# Designing a minibinder for mycothiol acetyltransferase

The target is a mycothiol acetyltransferase from Streptomycetaceae, possibly one domain of the full protein. Its site spans helices, strands and loops, mixing aromatic and aliphatic side chains with polar and charged ones.

Target sequence: MDQITFTNRDSRTSLGVRLATEEDLLELDRIDRALFGPMHYPFFVLRQLFDVHGQNLLVLADKHSLYGYVLLGTNRASELGWILGLGVDEPSRRSGHGRRLMLASLRQAAAMGLREVRLTVEPENAAAIQLYRSLGFTAGEQRDECFGPGGDRLTMSATLPAATV

Starting binder, 76 residues: SELEDVFRELLAVARKRGYSESKAVLLFGPMYRLFAKAYGGNEEATLKRLRDVVRDPERFKKRAKSFSEFYEDFDF

The two are predicted to dock like this:
């Protein structure tokens, strides 16, 4: 069993998923700039996400580099989570890194007692939809231009196993 | 910066309406990027639209079905 979990030490010689640390913020900033160019978050936003939601911010890293991140938003009262961001460094996009991050985030959500995780995706992004289906997400209805032209989103959801008492 | 100012305005609106500041922090990024995509990366248009939402979120929710779904699933 090779766990993509937090049981491995941070200094692993192989690639693993772990909680983000303060030291990751500069590299997260680099990844965000590479993915979004002029629309990247300013550093203060990444800092606040870390300070307020750091327990839900996972990174894929080895001892030399950071390859991606996933952000889980949670509503424990409704047992619902949302994948609010999934960013994989451009050279690594075809290496299964998105799947590894998503699996780790879903396991974290289940461990937190969440019963359902949702996300939105562009309906035309067949590769992302295929990935999410392989992880147990199913498509809901709904296309919608809520944010202007090209703003259509497909909501997908996955049911998680019930937390053990 | 202009983006930082818009973000602070969003937090102020969230606080005044009794919304969780934690929720506002979490949702700002996805909202920003959806508008940026809609306006082809035009920063000025993106920021103007974000300010519109910050200043009148109820009008925006009436015009934006997917935003309502996205926003209402989060706890206050």
């Amino acid at each position: 069993m090779d766990q993509i979990t937090f049981t491995n030490r941070d200094s692993r010689t192989s690639l693993g998923v772990r909680l983000a640390t303060e030291e990751d913020l500069l590299e997260l900033d680099r990844i965000d700039r590479a993915l979004f160019g002029p629309m990247h978050y300013p550093f203060f936003v990444l800092r606040q996400l870390f300070d307020v939601h750091g327990q839900n911010l996972l990174v894929l890293a080895d001892k030399h580099s950071l390859y991606g991140y996933v952000l889980l938003g949670t509503n424990r009262a409704s047992e619902l989570g949302w994948i609010l961001g999934l960013g994989v460094d451009e050279p690594s996009r075809r290496s299964g890194h998105g799947r590894r991050l998503m699996l780790a985030s879903l396991r974290q959500a289940a461990a937190m007692g969440l019963r359902e995780v949702r996300l939105t995706v562009e309906p035309e992004n067949a590769a992302a939809i295929q990935l999410y289906r392989s992880l147990g997400f199913t498509a809901g209805e709904q296309r919608d231009e809520c944010f202007g032209p090209g703003g259509d989103r497909l909501t997908m959801s996955a049911t998680l196993p019930a937390a053990t008492v | 910066s202009e983006l930082e100012d818009v973000f602070r305005e969003l937090l102020a609106v969230a606080r005044k309406r009794g919304y969780s500041e934690s929720k506002a922090v979490l949702l700002f990024g996805p909202m920003y990027r959806l508008f940026a995509k809609a306006y082809g990366g035009n920063e000025e248009a993106t920021l103007k639209r974000l300010r519109d939402v910050v200043r009148d979120p109820e009008r925006f929710k009436k015009r934006a079905k997917s935003f309502s779904e996205f926003y209402e699933d989060f706890d206050f």

All structures and outcomes here are computed, and none has been checked by experiment. Each candidate is made from, and compared with, the reference: the best design so far. Its substitutions, always in the binder, carry forward only if it beats that reference.

## Candidate 1

Q: What happens with G to L at position 29 and K to H at position 65?

A: The pair is predicted to impair binding. In the reference, binder G29 in helix 2 grazes target Y41, and binder K65 in helix 4 grazes target D144. The candidate has no reliable pose. Leucine may be too large for the space glycine occupies, but the histidine could also be responsible.

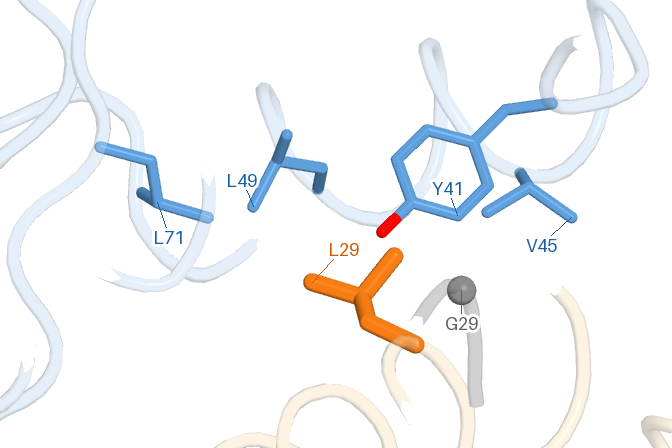
G to L at position 29 beside target Y41, V45 and L49, with the old side chain gray, the new one orange and target residues blue. Only one of the repeated predictions is pictured each time, with dashes for its possible hydrogen bonds; some don't hold up in repeat predictions, and the text doesn't count them.

## Candidate 2

Q: How does the binder fare with L to E at position 3, S to T at 22, L to W at 34 and F to W at 35?

A: It is inferior by the score. Originally, binder L3 rests on target P42, S22 forms a backbone hydrogen bond to target H53, and binder L34 and F35 both meet target F147. The new placement is uncertain. Two tryptophans might crowd F147, while glutamate is a poor partner for a nonpolar proline ring.

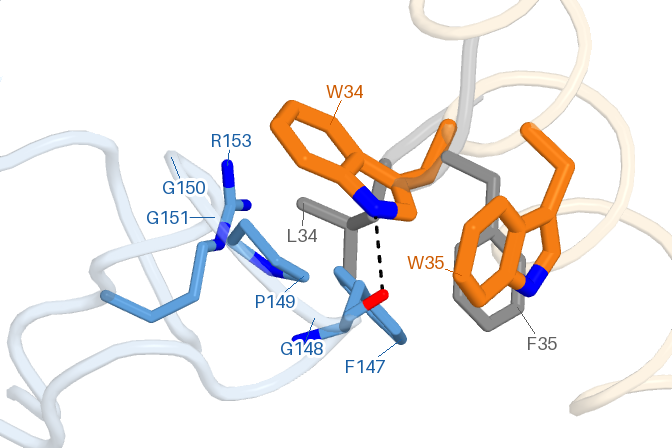
L to W at position 34 and F to W at 35, near target F147, G148 and R153.

## Candidate 3

Q: What follows from R to E at position 33 with L to V at 34?

A: The candidate is far less likely to bind, by the model. Binder R33 normally forms a salt bridge with target D32 and lies against target F36 and Y41. Glutamate would bring like charges together, and valine has less reach toward target F147 than leucine. With no dependable pose, both explanations are inferences.

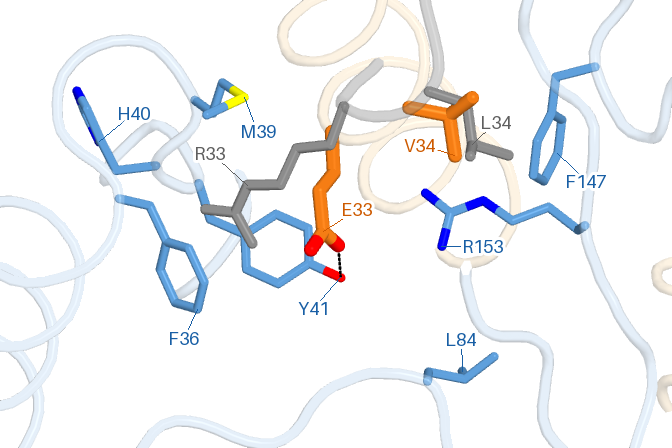
R to E at position 33 and L to V at 34, with target F36, Y41 and F147.

## Candidate 4

Q: What about Y to F at position 32 and R to Y at 33?

A: These are predicted to impair binding severely. Binder Y32 only brushes target P38 and M39, whereas binder R33 supplies the salt bridge to target D32. The model cannot place the candidate with confidence. Neither tyrosine nor glutamate is positively charged, which suggests the charge at position 33 matters, though neither is tested alone.

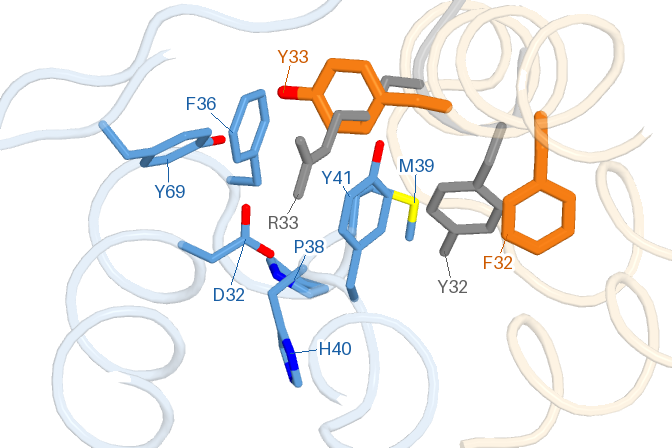
Y to F at position 32 and R to Y at 33, overlaid on the reference pose near target D32, F36 and Y41.

## Candidate 5

Q: What is the effect of M to R at position 31 and F to Y at 74?

A: By the score, the result is greatly inferior. Binder M31 has no consistent target contact, and F74, in a loop, just reaches target N75. The candidate yields no trustworthy pose, and such sparse contacts do not explain the loss. Both substitutions add polarity, which might disturb the binder's own packing.

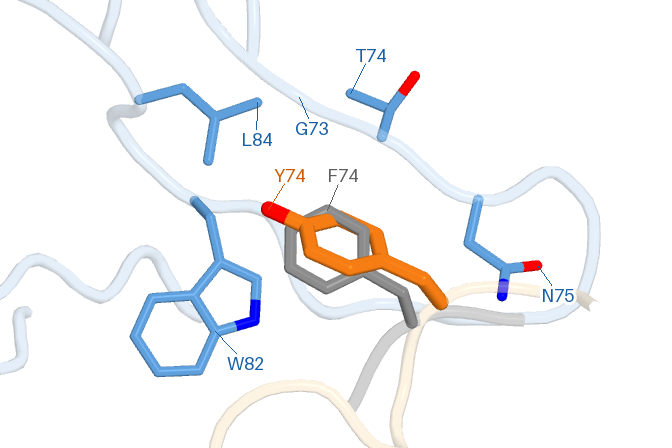
F to Y at position 74, near target T74, N75 and W82.

## Candidate 6

Q: What comes of L to E at position 3, S to Y at 22, L to A at 34 and F to G at 70?

A: Binding becomes less likely, by the model. In the reference, these positions meet target P42, H53, F147 and W82, respectively; where they lie afterwards is unclear. Alanine and glycine remove hydrophobic surface, and glycine can also loosen helix 4. Any of the four could contribute.

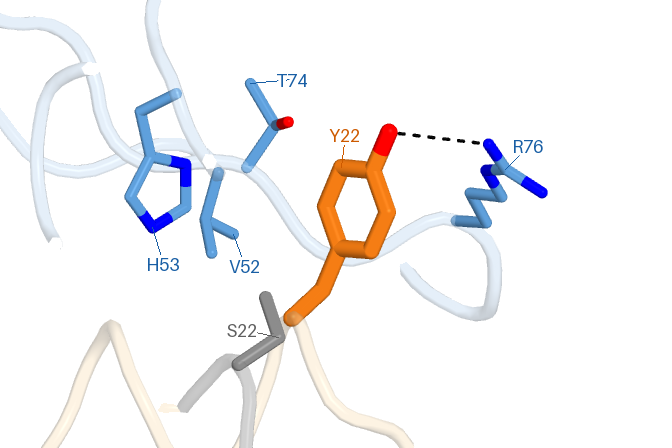
S to Y at position 22, beside target V52 and H53.

## Candidate 7

Q: How do F to I at position 7, L to R at 27, F to Y at 60 and A to Y at 64 perform?

A: Together they are predicted to impair binding sharply. Binder F7 sits against target F44 and Q48, binder L27 skims target L84, and binder F60 and A64 meet target F147 and C146. No convincing pose remains. A charge near L84, extra bulk near C146 and the lost ring at position 7 are all plausible causes.

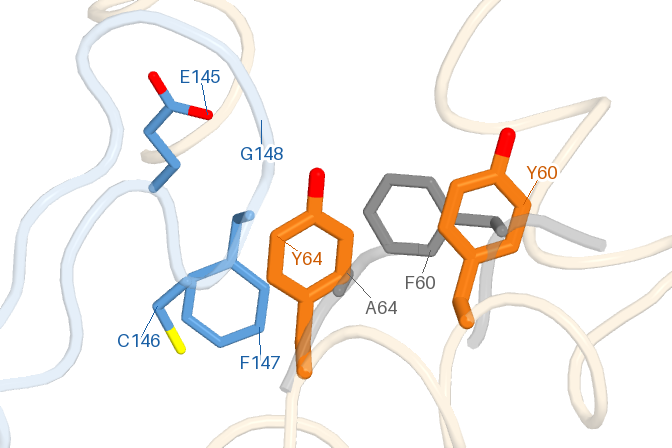
F to Y at position 60 and A to Y at 64, by target C146 and F147.

## Candidate 8

Q: What happens with L to E at position 27 and F to H at 70?

A: This candidate is far inferior by the score, and its position on the target is unresolved. Binder L27 lightly touches target L84, and binder F70 lies on target W82. Both replacements are more polar and probably suit this hydrophobic patch poorly. Either charge at position 27 has now accompanied a large loss.

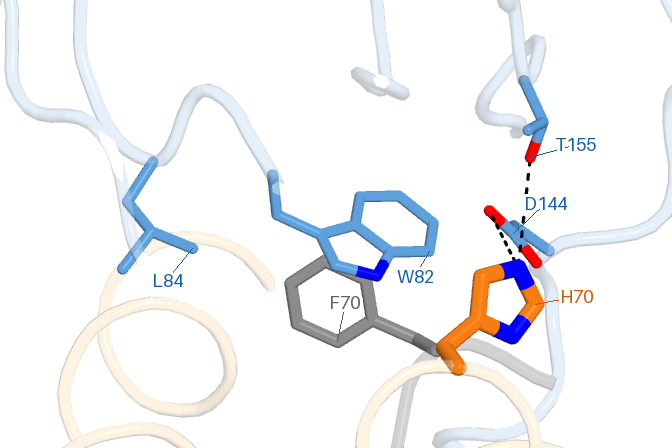
F to H at position 70, near target W82 and L84.

## Candidate 9

Q: What results from F to R at position 7 and G to L at 41?

A: By the model, binding is much less likely. Arginine replaces the binder ring that rests on target F44 and Q48. Binder G41 has no lasting target contact, but a loop glycine can adopt backbone angles that leucine resists. Without a reliable pose, lost packing and a strained loop cannot be told apart.

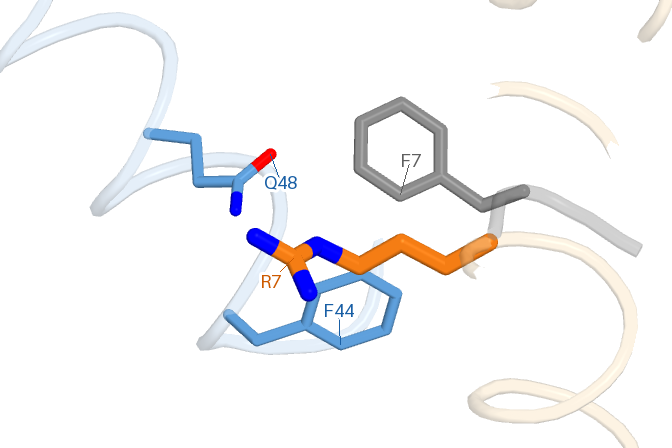
F to R at position 7, superposed on the reference pose beside target F44 and Q48.

## Candidate 10

Q: What is the effect of E to R at position 21 and P to A at 30?

A: The pair is predicted to improve binding greatly and becomes the reference. Binder E21 has no stable contact, but R21 hydrogen-bonds to target Q48, a role suited to arginine's long, donor-rich side chain. Binder P30 grazes target Y41 and L84, and A30 grazes only L84; removing proline may instead help by regularizing helix 2. Binder L3, K37 and A38 also gain packing on target V45, F36 and F147, respectively. The credit cannot be divided between the substitutions.

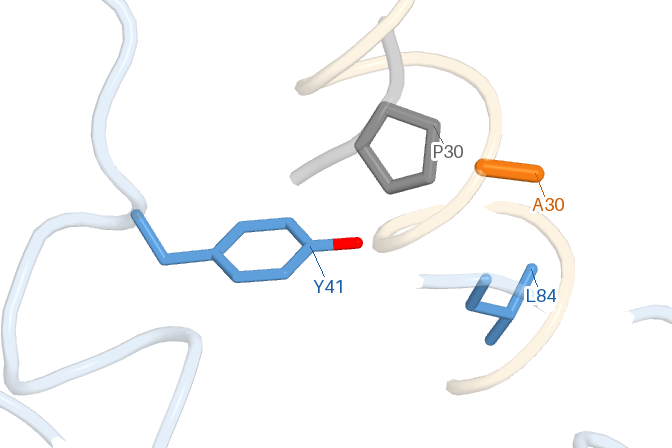
P to A at position 30, with target Y41 and L84.

## Candidate 11

Q: How does the design respond to L to V at position 3, G to A at 29, P to E at 57 and F to L at 74?

A: It is superior by the score, so all four carry forward. Binder V3 keeps target P42 and F44 but gives up V45. Where G29 only grazes the surface, A29 nestles against target Y41 and L49, suggesting room for a methyl group, though perhaps not leucine. Position 57 stays out of steady contact. Binder L74 settles onto target G73, T74, W82 and L84, where F74 has no firm hold; its flexible, nonpolar side chain may fit better than a ring.

The pose also shifts. Among other changes, binder R21 reaches target V52, R63 hydrogen-bonds to the backbone of target F147, and binder L34 loses target R153. No single substitution can claim the gain.

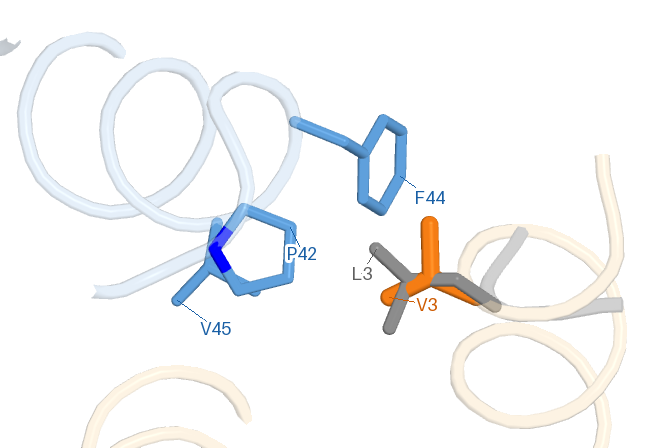
L to V at position 3 near target P42, F44 and V45, with the old binder overlaid on the new pose.

## Candidate 12

Q: What about S to G at position 22 and R to Y at 63?

A: They are predicted to impair binding heavily, leaving no credible pose. Binder S22 makes a backbone hydrogen bond to target H53, which glycine could keep but might unsettle by loosening the helix. Binder R63 both lies against target F147 and hydrogen-bonds to its backbone, a combination the stiffer tyrosine may not reproduce.

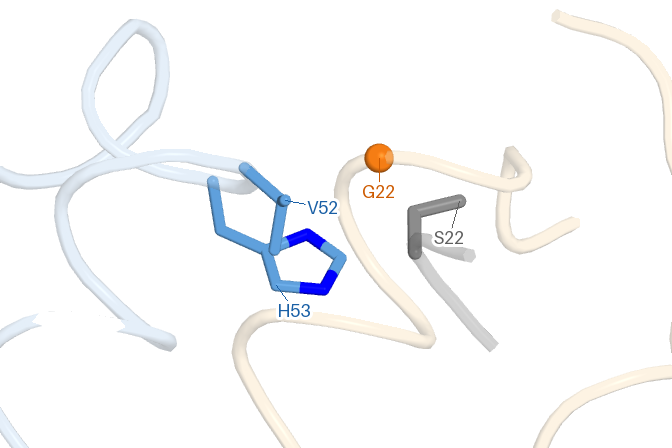
S to G at position 22, placed on the reference pose beside target V52 and H53.

## Candidate 13

Q: What follows from A to G at position 30, M to V at 31, F to R at 67 and E to L at 72?

A: The candidate is far less likely to bind, by the model. Binder A30, M31 and F67 surround target F147, while binder E72 forms a salt bridge with target R118 and a backbone hydrogen bond to N75. The new pose is indeterminate, but the substitutions probably thin the nonpolar cover over F147, and leucine cannot form the salt bridge.

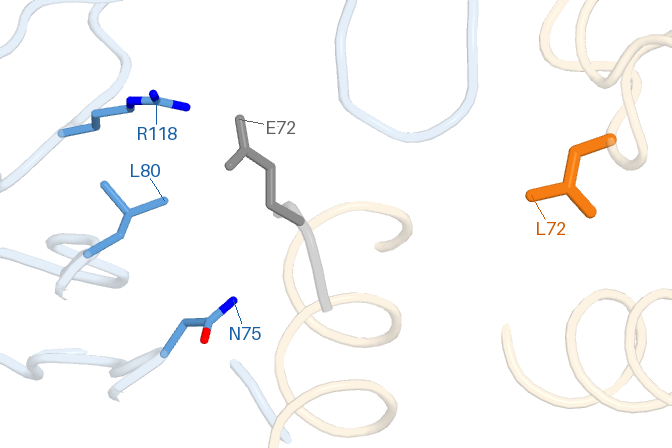
E to L at position 72, overlaid on the reference pose with target N75, L80 and R118.

## Candidate 14

Q: What happens with R to E at position 59 and D to G at 73?

A: Predicted binding is essentially unchanged, and the reference stays. Position 59 makes no steady contact with either charge. Binder D73 only brushes target N75, whereas G73 forms a backbone hydrogen bond to it. However, binder E72 loses its own bond to N75, and binder F76 leaves target H53 and G73. Gain and losses may roughly cancel.

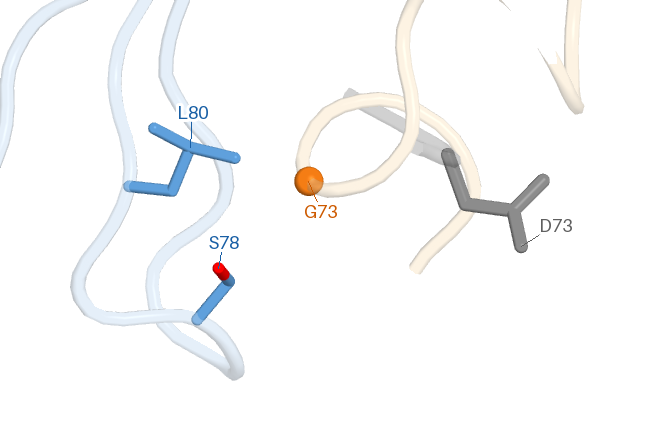
D to G at position 73 near target S78 and L80, with the old binder superposed on the new pose.

## Candidate 15

Q: How do R to E at position 21, L to I at 26, L to V at 74 and F to L at 76 fare?

A: The set is inferior by the score. Binder E21 loses arginine's hydrogen bond to target Q48 and only skims V52. Binder I26 keeps leucine's packing on target H53 and L84. The shorter V74 loses target W82 and L84 and just grazes G73 and T74, while binder L76 gives up phenylalanine's contacts with target H53 and G73. Binder E72 also loses its bond to target N75. These losses plausibly add up.

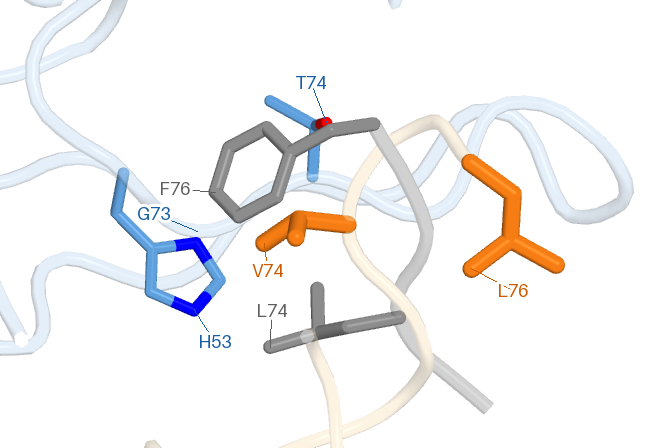
L to V at position 74 and F to L at 76 near target H53, G73 and T74, with the old binder on the new pose.

## Candidate 16

Q: What comes of R to K at position 21, G to P at 40, E to L at 43 and Y to Q at 71?

A: They are predicted to impair binding substantially. Binder K21 only grazes target Q48 and V52, suggesting that positive charge alone cannot replace arginine. Binder Q71 keeps target L84 but loses tyrosine's packing on W82, and binder E72 loses its salt bridge to target R118. Position 43 drops a faint contact with target P42. The gains, including firmer packing of binder P40 on target P38, apparently fail to compensate.

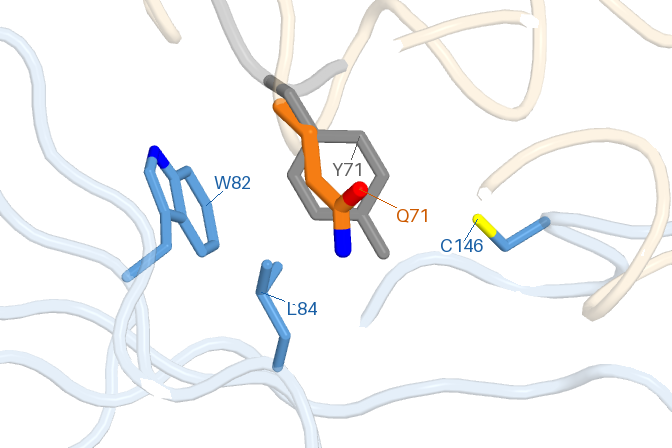
Y to Q at position 71, with target W82, L84 and C146.

## The overall best design

Candidate 11 is far superior to the start by the score, and its modelled interface is confident. It carries R21 and A30 from candidate 10, plus V3, A29, E57 and L74.

Final sequence: SEVEDVFRELLAVARKRGYSRSKAVLLFAAMYRLFAKAYGGNEEATLKRLRDVVRDEERFKKRAKSFSEFYEDLDF

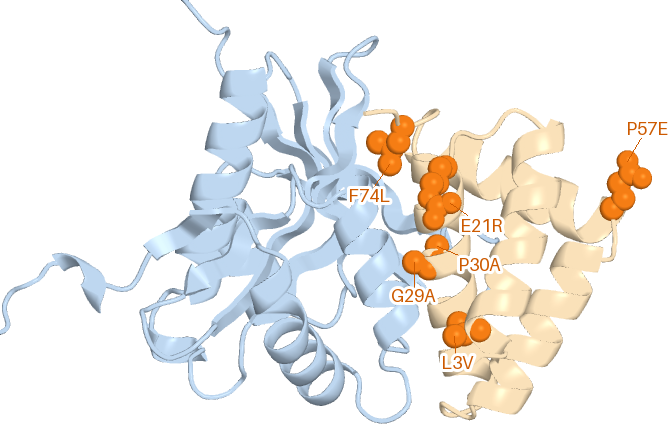
The final complex, with the target pale blue, the binder pale orange and side chains that differ from the start as orange spheres.

## What this target wants

The predictions favor nonpolar cover over three target patches, although grouped substitutions leave each position's share uncertain. Target P42 and F44 take binder V3 and aromatic F7. Target F147 is enclosed by binder L27, A30, M31, L34 and F67. Target W82 and L84 take rings at binder positions 70 and 71 and leucine at 74. Between the patches, small A29 fits against target Y41 and L49.

The favored polar links are binder R21 to target Q48, S22 to target H53, R33 to target D32, R63 to the target F147 backbone, and E72 to target R118.

The predictions argue against replacing those arginines, adding charge or polarity to the nonpolar patches, placing leucine at 29, and shortening the side chains at 34, 70 or 74.